Biochemist: The target is DNA primase from Pseudovibrio, possibly a single domain of it: MRRRFKPKPRIAFQRVARSALLHGDAICRQWLPGGKLSGSEYSVKNPRRMDRRAGSFKINIDTGLWCDFATGEGGRDFISLGAYLFSLSQKQAACNLADMIGVDAYE

The starting binder is a 118-residue nanobody: ELQLVESGGGLVQAGGSLTVSCAASGFTFSDYFMHWSRQAPGKERELVATINTDGGALYADTVKGRFTISRDNAKNTLYLQMNSLKPEDTAMYYCARDLYDDDEPDYWGQGTQVTVSG

Predicted complex (target, then binder):
């Protein structure tokens, strides 16, 4: 009787990514301190590599789009950015981001 | 069938302008971020600009302020407006779709040649 079926929780990826857009400046400053914001663009050295050139790693804080123009790596949202920066699965990155911004990660 | 078809390239004088286009079909264009890359003879392909599903964009430093990426989701079309062209911008320009979703290879069109004479 104890182990009744439970629905598996599902990550609300789109809602978490959209909610993160309300916090884009703060997320960038916490995850990538020392960057420079110009309009919607946050430019910084890529912490994942020995980048001596400032500004090659860029994030659009209004959309979560990010790209390393030196390597061509990129993603469309803050979930993928967190997964990249911290070597997490997309699921774990979404959960960590939801906790950081104070929203529920689950549908 | 998934297709990306670039057009609008050509020969242009230095300081001139040109718009290249990419017509997309066979997938839900509005769900994907898109980018333009270019490859000059003897050089590696480089990323030029990328655009999110809602129109937010990022640019390589070498083109920032001169190039504008845009999209029309209703027409399934990606654009690159290139102003103040330099001979260094001479390259084959390729449209490509977002890699996030799977192990599938990059989807490139055949490219469109842009030649800037000095």
């Amino acid at each position: 009787m104890r182990r009744r079926f439970k629905p598996k929780p599902r990550i609300a990826f789109q809602r978490v990514a959209r909610s993160a857009l309300l916090h884009g400046d703060a997320i960038c400053r916490q995850w990538l301190p020392g960057g420079k914001l110009s309009g919607s663009e946050y430019s910084v050295k890529n912490p994942r590599r020995m980048d001596r050139r400032a500004g090659s790693f860029k994030i659009n804080i209004d959309t979560g789009l990010w790209c390393d123009f030196a390597t061509g790596e990129g993603g469309r949202d803050f979930i993928s950015l967190g997964a990249y920066l911290f070597s997490l699965s997309q699921k774990q990155a979404a959960c960590n981001l939801a906790d950081m911004i104070g929203v529920d990660a689950y549908e | 069938e998934l297709q990306l078809v670039e057009s609008g390239g050509g020969l242009v004088q230095a300081g001139g302008s040109l718009t290249v286009s990419c017509a997309a079909s066979g997938f839900t264009f509005s769900d994907y971020f898109m980018h333009w890359s270019r490859q000059a003879p003897g050089k590696e392909r480089e990323l030029v600009a990328t655009i999110n599903t809602d129109g937010g964009a990022l640019y390589a430093d070498t083109v920032k302020g001169r190039f504008t990426i845009s999209r029309d989701n209703a027409k399934n079309t990606l654009y690159l407006q290139m102003n103040s062209l330099k001979p260094e911008d001479t390259a084959m320009y390729y449209c490509a779709r977002d890699l996030y979703d799977d192990d599938e290879p990059d989807y490139w069109g055949q490219g469109t040649q842009v030649t800037v004479s000095g």

Where does it sit?

Structural biologist: On a patch of strands and loops. Numbering each chain sequentially, without an antibody scheme, the binder's CDR2 lies against target Lys58, Asn60, Leu65 and their neighbours, while CDR1 and CDR3 reach target Arg76. The framework touches target Phe69 and forms salt bridges with target Glu41 and Lys58. None of these binders has been made or tested; both structures and binding effects are predictions.

Biochemist: What happens with Asn52Asp, Leu99Asp and Tyr100Ser together?

Structural biologist: In CDR2, Asn52 hydrogen-bonds to the backbone of target Thr63 and Arg76. In CDR3, Leu99 has no steady partner, while Tyr100 rests on target Arg76 and bonds to Gln90. The variant is a better predicted binder and becomes the current lead. Its Asp52 bonds to target Thr63 and still touches Leu65, while neither new CDR3 residue holds a contact. Extra negative charge may suit this basic target, but no single mutation can take the credit.

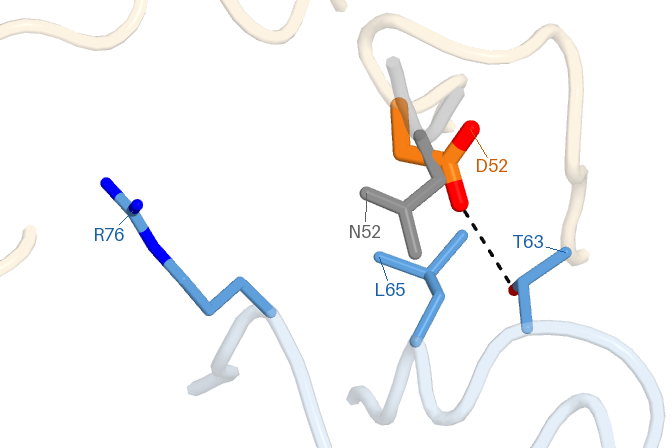
Asn52Asp near target Thr63, Leu65 and Arg76, with the old side chain gray, the new one orange and target residues blue. Throughout, dashed lines are the polar contacts of just the one model drawn; a bond that most other predictions lack is treated as absent in the text.

Biochemist: Building on that, what about Phe33Tyr with Gly56Asp?

Structural biologist: Phe33 in CDR1 lies against target Leu65 and Arg76, and Gly56 in CDR2 grazes target Asn60, Thr63 and Leu65. Computed binding goes down sharply, and the binder cannot be placed reliably. Either the added hydroxyl or the aspartate might be hard to accommodate.

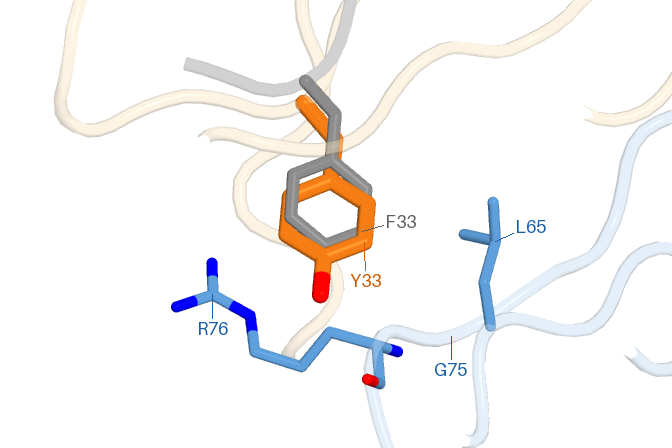
Phe33Tyr beside target Leu65, Gly75 and Arg76.

Biochemist: And Ala57Gly with Tyr59Phe?

Structural biologist: Both CDR2 residues hydrogen-bond through their backbones, Ala57 to target Asn60 and Tyr59 to target Lys58. This variant scores below the current lead. Both bonds survive, so the contacts don't explain it; a floppier backbone or the missing hydroxyl could be responsible.

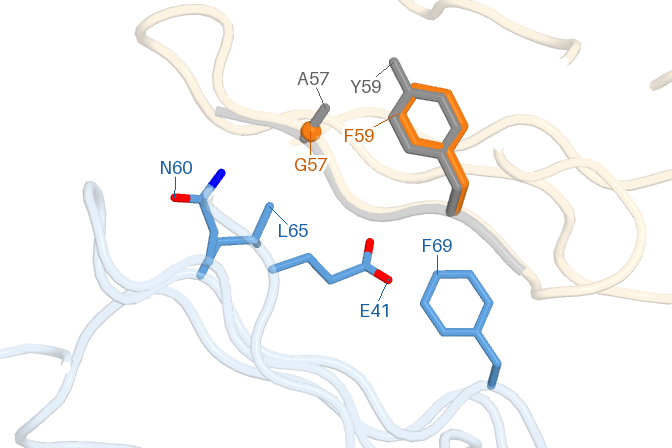
Tyr59Phe and Ala57Gly with target Glu41, Asn60, Leu65 and Phe69.

Biochemist: What does Leu58Ile do alone?

Structural biologist: The binder's Leu58, in CDR2, nestles among target Glu41, Lys58 to Asn60, Leu65 to Cys67, and Phe69. With isoleucine, the nanobody is far less likely to bind, by the model, and no dependable complex emerges. The two side chains are equally large and similarly greasy, so shape probably matters: isoleucine branches closer to the backbone.

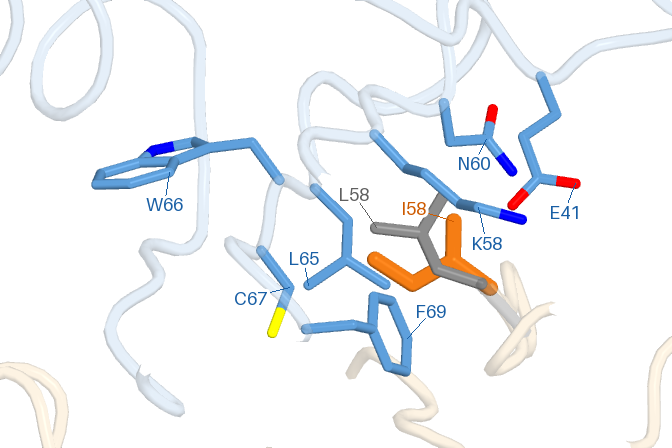
Leu58Ile among target Lys58, Leu65, Trp66 and Phe69.

Biochemist: Suppose Leu58Ile comes with Gly56Val and Ala57Gln?

Structural biologist: That also alters the glycine skimming target Thr63 and the alanine bonded to target Asn60. The variant is expected to be a much weaker binder than the current lead, and its placement is uncertain. Isoleucine alone could account for that, so we learn little about the other two.

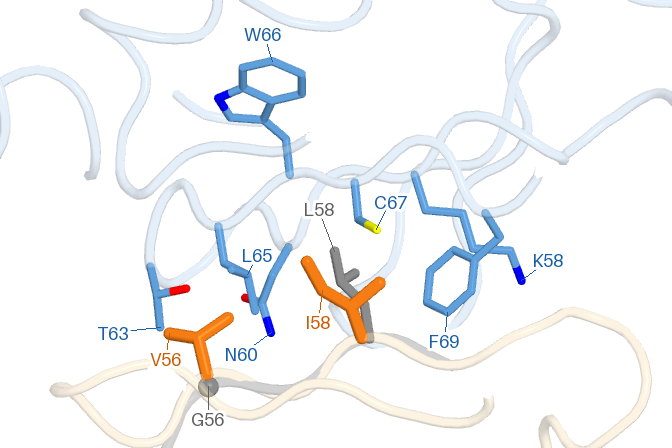
Leu58Ile and Gly56Val, overlaid on the earlier pose, near target Asn60, Thr63, Leu65 and Phe69.

Biochemist: How about Gly56Asn and Tyr59Leu?

Structural biologist: The glycine sits lightly against target Asn60, Thr63 and Leu65, and the tyrosine's backbone bonds to target Lys58. The pair scores far below the current lead. Binder Asn56 now presses on target Thr63, but the hydrogen bonds from binder residues 52, 57 and 59 all disappear. A side chain at 56 may lever CDR2 away, though the leucine could contribute.

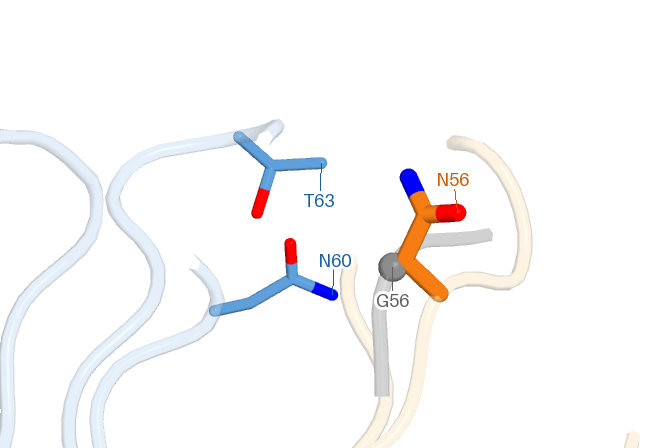
Gly56Asn beside target Asn60 and Thr63.

Biochemist: What about Tyr59His?

Structural biologist: This replaces the same tyrosine, with its backbone bond to target Lys58. Computed binding goes up, and the mutation joins the current lead. His59 keeps that bond and adds backbone and side-chain hydrogen bonds to target Glu41, which also no longer lies close to the binder's like-charged Asp61. The smaller polar ring seems well placed to partner the glutamate.

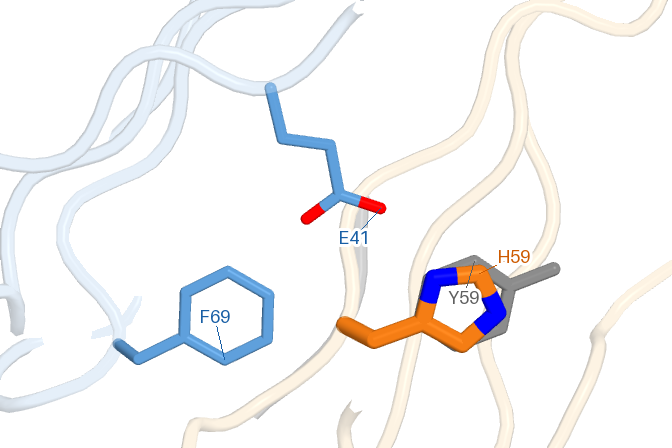
Tyr59His with target Glu41 and Phe69.

Biochemist: And Gly56Arg, His59Tyr and Asp101Leu?

Structural biologist: These change the glycine by target Thr63, the histidine bonded to target Glu41 and Lys58, and a CDR3 aspartate that brushes target Arg76. The result is a much poorer predicted binder with no settled position. Undoing the histidine presumably costs something, and arginine may not fit where glycine does.

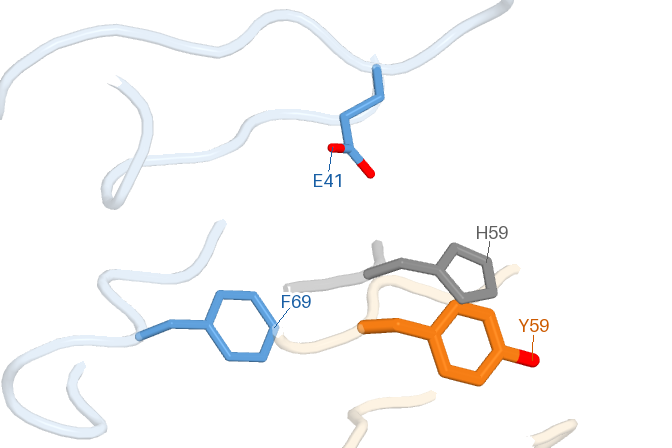
His59Tyr with target Glu41 and Phe69.

Biochemist: What does Asp101Glu do?

Structural biologist: The binder's Asp101 makes only glancing contact with target Arg76. Computed binding is essentially unchanged, so the current lead stays. Glu101 finds no steady partner, which suggests that an acid's length matters little at this edge of the interface.

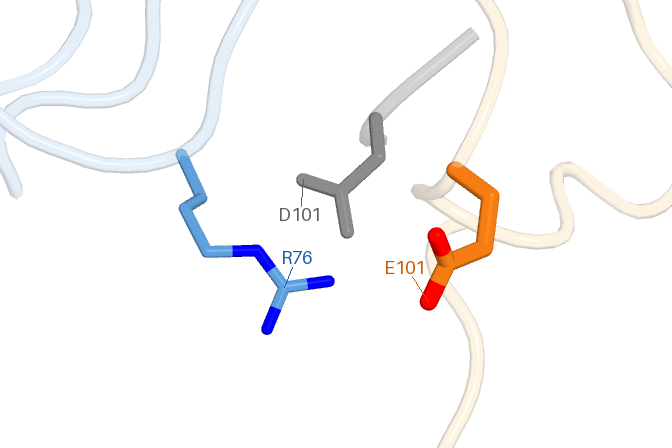
Asp101Glu near target Arg76.

Biochemist: And Asp52Glu?

Structural biologist: The binder's Asp52 hydrogen-bonds to target Thr63 and lies against it and Leu65. This variant is far less likely to bind, by the model, and yields no trustworthy arrangement. The charge is the same, so the extra methylene probably overshoots the threonine or crowds the site.

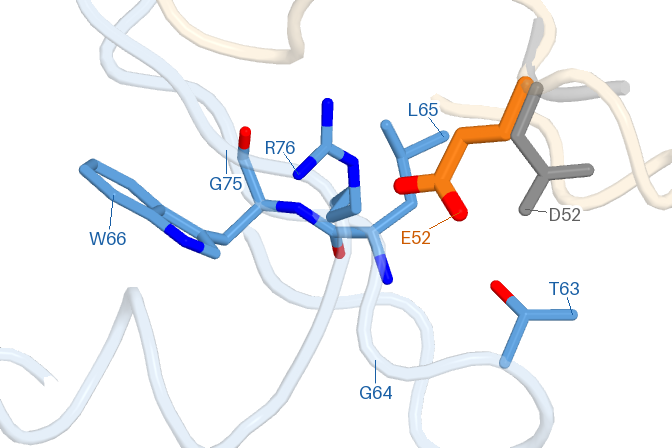
Asp52Glu, overlaid on the earlier pose, near target Thr63, Leu65 and Arg76.

Biochemist: How does Gly56Tyr fare?

Structural biologist: The binder's Gly56 only just reaches target Asn60, Thr63 and Leu65. With tyrosine, computed binding falls steeply, leaving no reliable complex to inspect. Here the position is isolated. Glycine's light contact may mean there is no room for a side chain, or the turn may need a backbone shape that glycine adopts most easily.

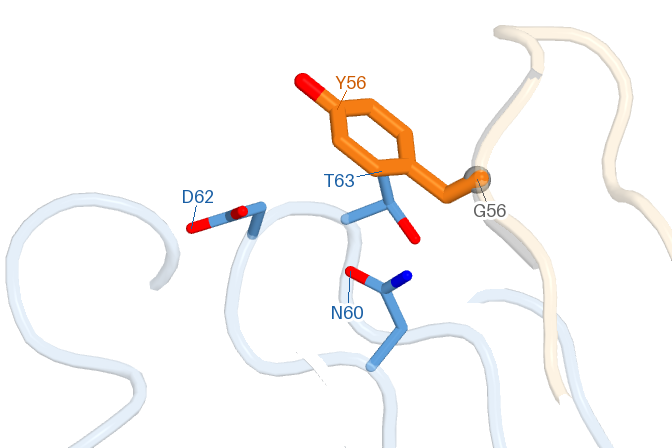
Gly56Tyr, overlaid on the earlier pose, near target Asn60, Asp62 and Thr63.

Biochemist: What of Thr50Trp, Ala57Asn and Leu58Asn?

Structural biologist: In CDR2, Thr50 touches target Cys67, Ala57 bonds to target Asn60, and Leu58 fills the space by target Leu65, Trp66 and Phe69. The variant scores far below the current lead, without a clear docking position. Polar asparagine probably replaces leucine poorly, and tryptophan may add crowding.

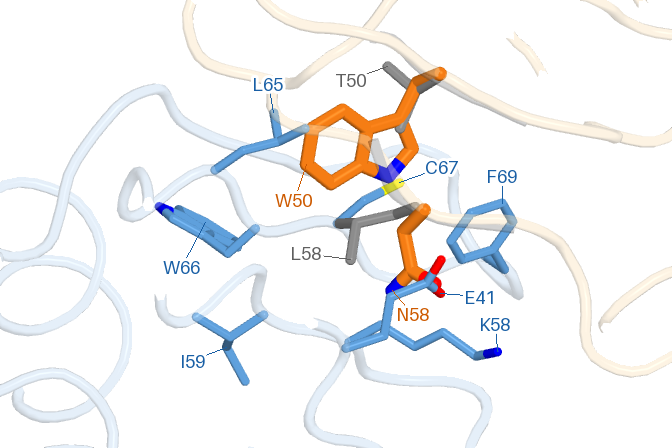
Leu58Asn and Thr50Trp, overlaid on the earlier pose, by target Leu65, Trp66, Cys67 and Phe69.

Biochemist: And Asp52Glu, Gly56Asp and Leu58Asp together?

Structural biologist: The aspartate and glycine both adjoin target Thr63, and the leucine lies across the target's strands. A much weaker binder is expected, and its contacts cannot be read with confidence. Asp52Glu is already damaging alone, and the added acids would probably be costly to bury.

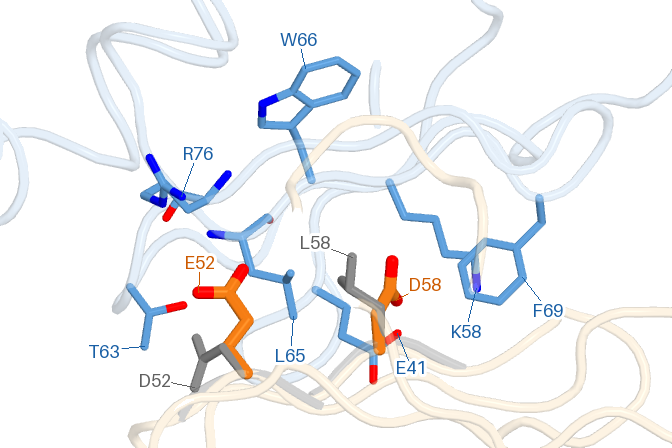
Leu58Asp and Asp52Glu, overlaid on the earlier pose, near target Lys58, Thr63, Leu65 and Phe69.

Biochemist: What happens with Gly56Phe and Asp103Lys?

Structural biologist: The glycine skims target Thr63, while Asp103 in CDR3 sits against target Glu73, acid beside acid. Computed binding drops a long way. Lys103 reaches target Trp66 and Gly74, and Phe56 leans on target Thr63, but binder Asp52 and Ala57 lose their hydrogen bonds. Those losses also accompany Gly56Asn, hinting that disruption of CDR2 outweighs any relief of charge repulsion.

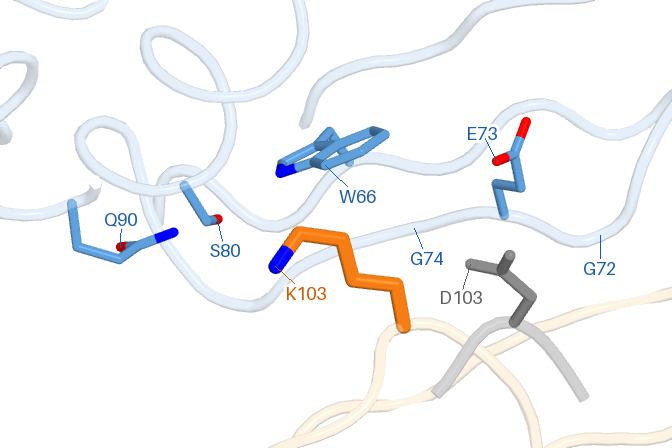
Asp103Lys near target Trp66, Glu73 and Gly74.

Biochemist: How about Ser100Asp?

Structural biologist: In the current lead, Ser100 hydrogen-bonds to target Arg76. The variant scores about level and is not carried forward. Asp100 makes a salt bridge with that arginine, but the attraction may only repay the cost of pulling water off the charges.

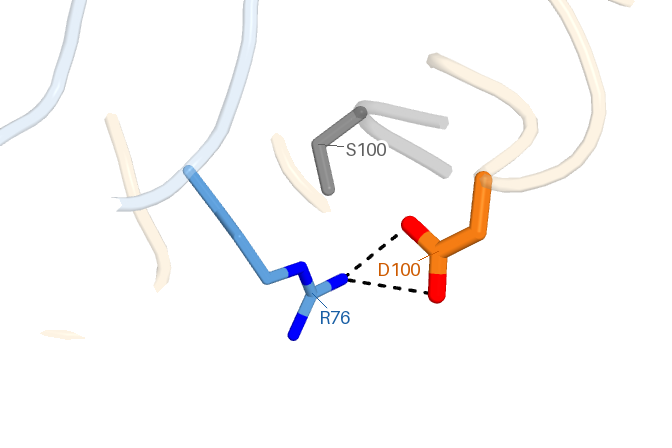
Ser100Asp beside target Arg76, with the old binder overlaid on the new pose.

Biochemist: And His59Lys?

Structural biologist: The histidine bonds to target Glu41 and Lys58. Lysine gives a poorer predicted binder. It keeps only the backbone bond to target Glu41, while binder Lys64 loses its salt bridge to that glutamate and ends up near target Lys58. Hydrogen-bond geometry apparently counts for more here than positive charge.

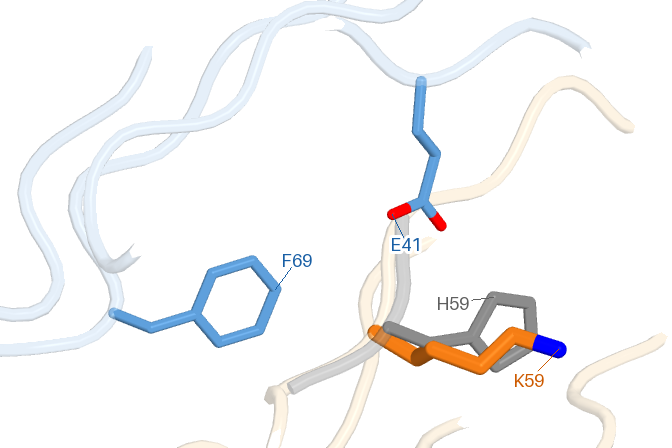
His59Lys with target Glu41 and Phe69.

Biochemist: What about Ile51Val, Gly56Thr and Ser100Leu?

Structural biologist: The binder's Ile51 brushes target Leu65, its Gly56 grazes target Thr63, and its Ser100 bonds to target Arg76. By the model, this variant is much less likely to bind. Thr56 presses against target Asn60, Thr63 and Leu65, Leu100 meets target Gly75, and Val51 holds no contact. Binder Asp52 gains a salt bridge to target Arg76, yet the bonds to target Thr63 and Asn60 vanish again, plausibly displaced by the threonine.

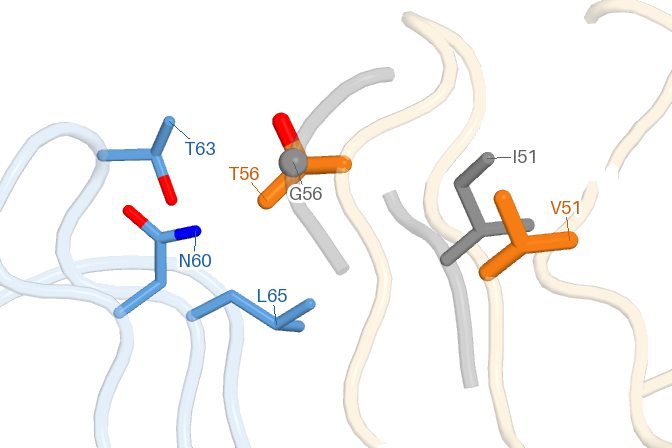
Gly56Thr and Ile51Val near target Asn60, Thr63 and Leu65.

Biochemist: And Thr50Ile with Asp103Phe?

Structural biologist: The threonine touches target Cys67, and the aspartate lies against the like-charged target Glu73. This variant is expected to be a stronger binder and becomes the current lead. Ile50 only grazes target Leu65 and Phe69, whereas Phe103 spreads over target Leu65, Cys67, Glu73, Gly74 and Gly75. Trading repulsion for a ring that covers nonpolar side chains and exposed backbone is a plausible reason, although the two mutations are not separated.

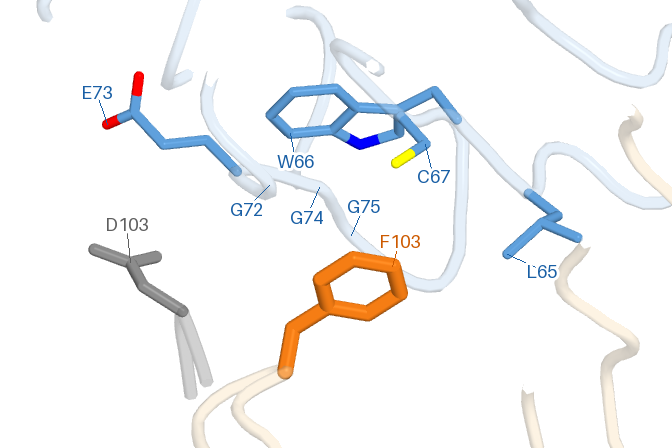
Asp103Phe by target Leu65, Cys67 and Glu73 to Gly75, with the old binder overlaid on the new pose.

Biochemist: What do Leu58Asp and Phe103Asp do?

Structural biologist: Both old side chains cover target Leu65 and Cys67, the leucine extending to Phe69 and the phenylalanine to Glu73. The variant scores far below the current lead and has no convincing bound position. Charges probably suit this nonpolar patch badly, particularly with target Glu41 and Glu73 nearby.

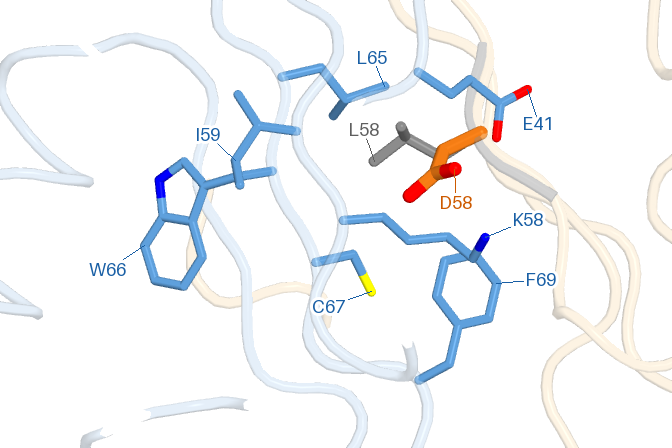
Leu58Asp, overlaid on the earlier pose, among target Glu41, Leu65, Cys67 and Phe69.

Biochemist: Which design comes out best overall?

Structural biologist: The one carrying Thr50Ile, Asn52Asp, Tyr59His, Leu99Asp, Tyr100Ser and Asp103Phe. It is a far better predicted binder than the start, with a confidently modelled interface. Its sequence is: ELQLVESGGGLVQAGGSLTVSCAASGFTFSDYFMHWSRQAPGKERELVAIIDTDGGALHADTVKGRFTISRDNAKNTLYLQMNSLKPEDTAMYYCARDDSDDFEPDYWGQGTQVTVSG

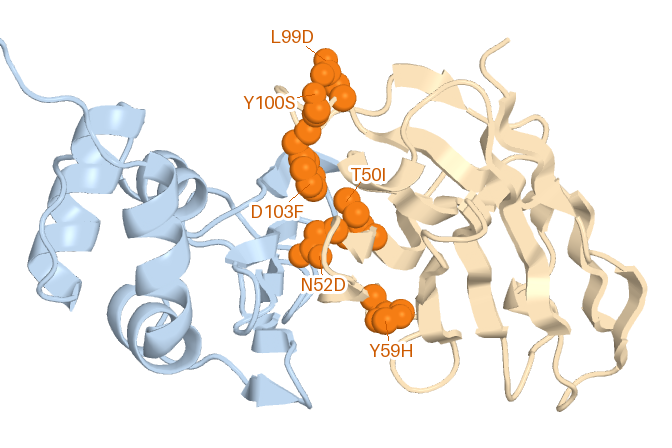
The whole complex, with the target pale blue, the binder pale orange and side chains that differ from the start as orange spheres.

Biochemist: So what does this target want from a binder?

Structural biologist: The predictions favor a closely fitted CDR2. That means leucine at 58 against the target's strands, a short aspartate at 52 bonding to target Thr63, glycine at 56, the backbone of Ala57 bonding to target Asn60, and histidine at 59 partnering target Glu41. Around this core, the best design lays Phe33 on target Leu65 and Arg76, and Phe103, introduced alongside Ile50, on target Leu65, Cys67 and the nearby glycines. Its framework Leu47 and Ala60 cover target Phe69, while its Asp61 and Lys64 pair with target Lys58 and Glu41, respectively.

The predictions tolerate modest polar changes at binder positions 100 and 101. They argue against any side chain at 56, a longer acid at 52, lysine at 59, and isoleucine at 58. Polar or charged residues at 58 also look unfavorable, though they appear only alongside other mutations.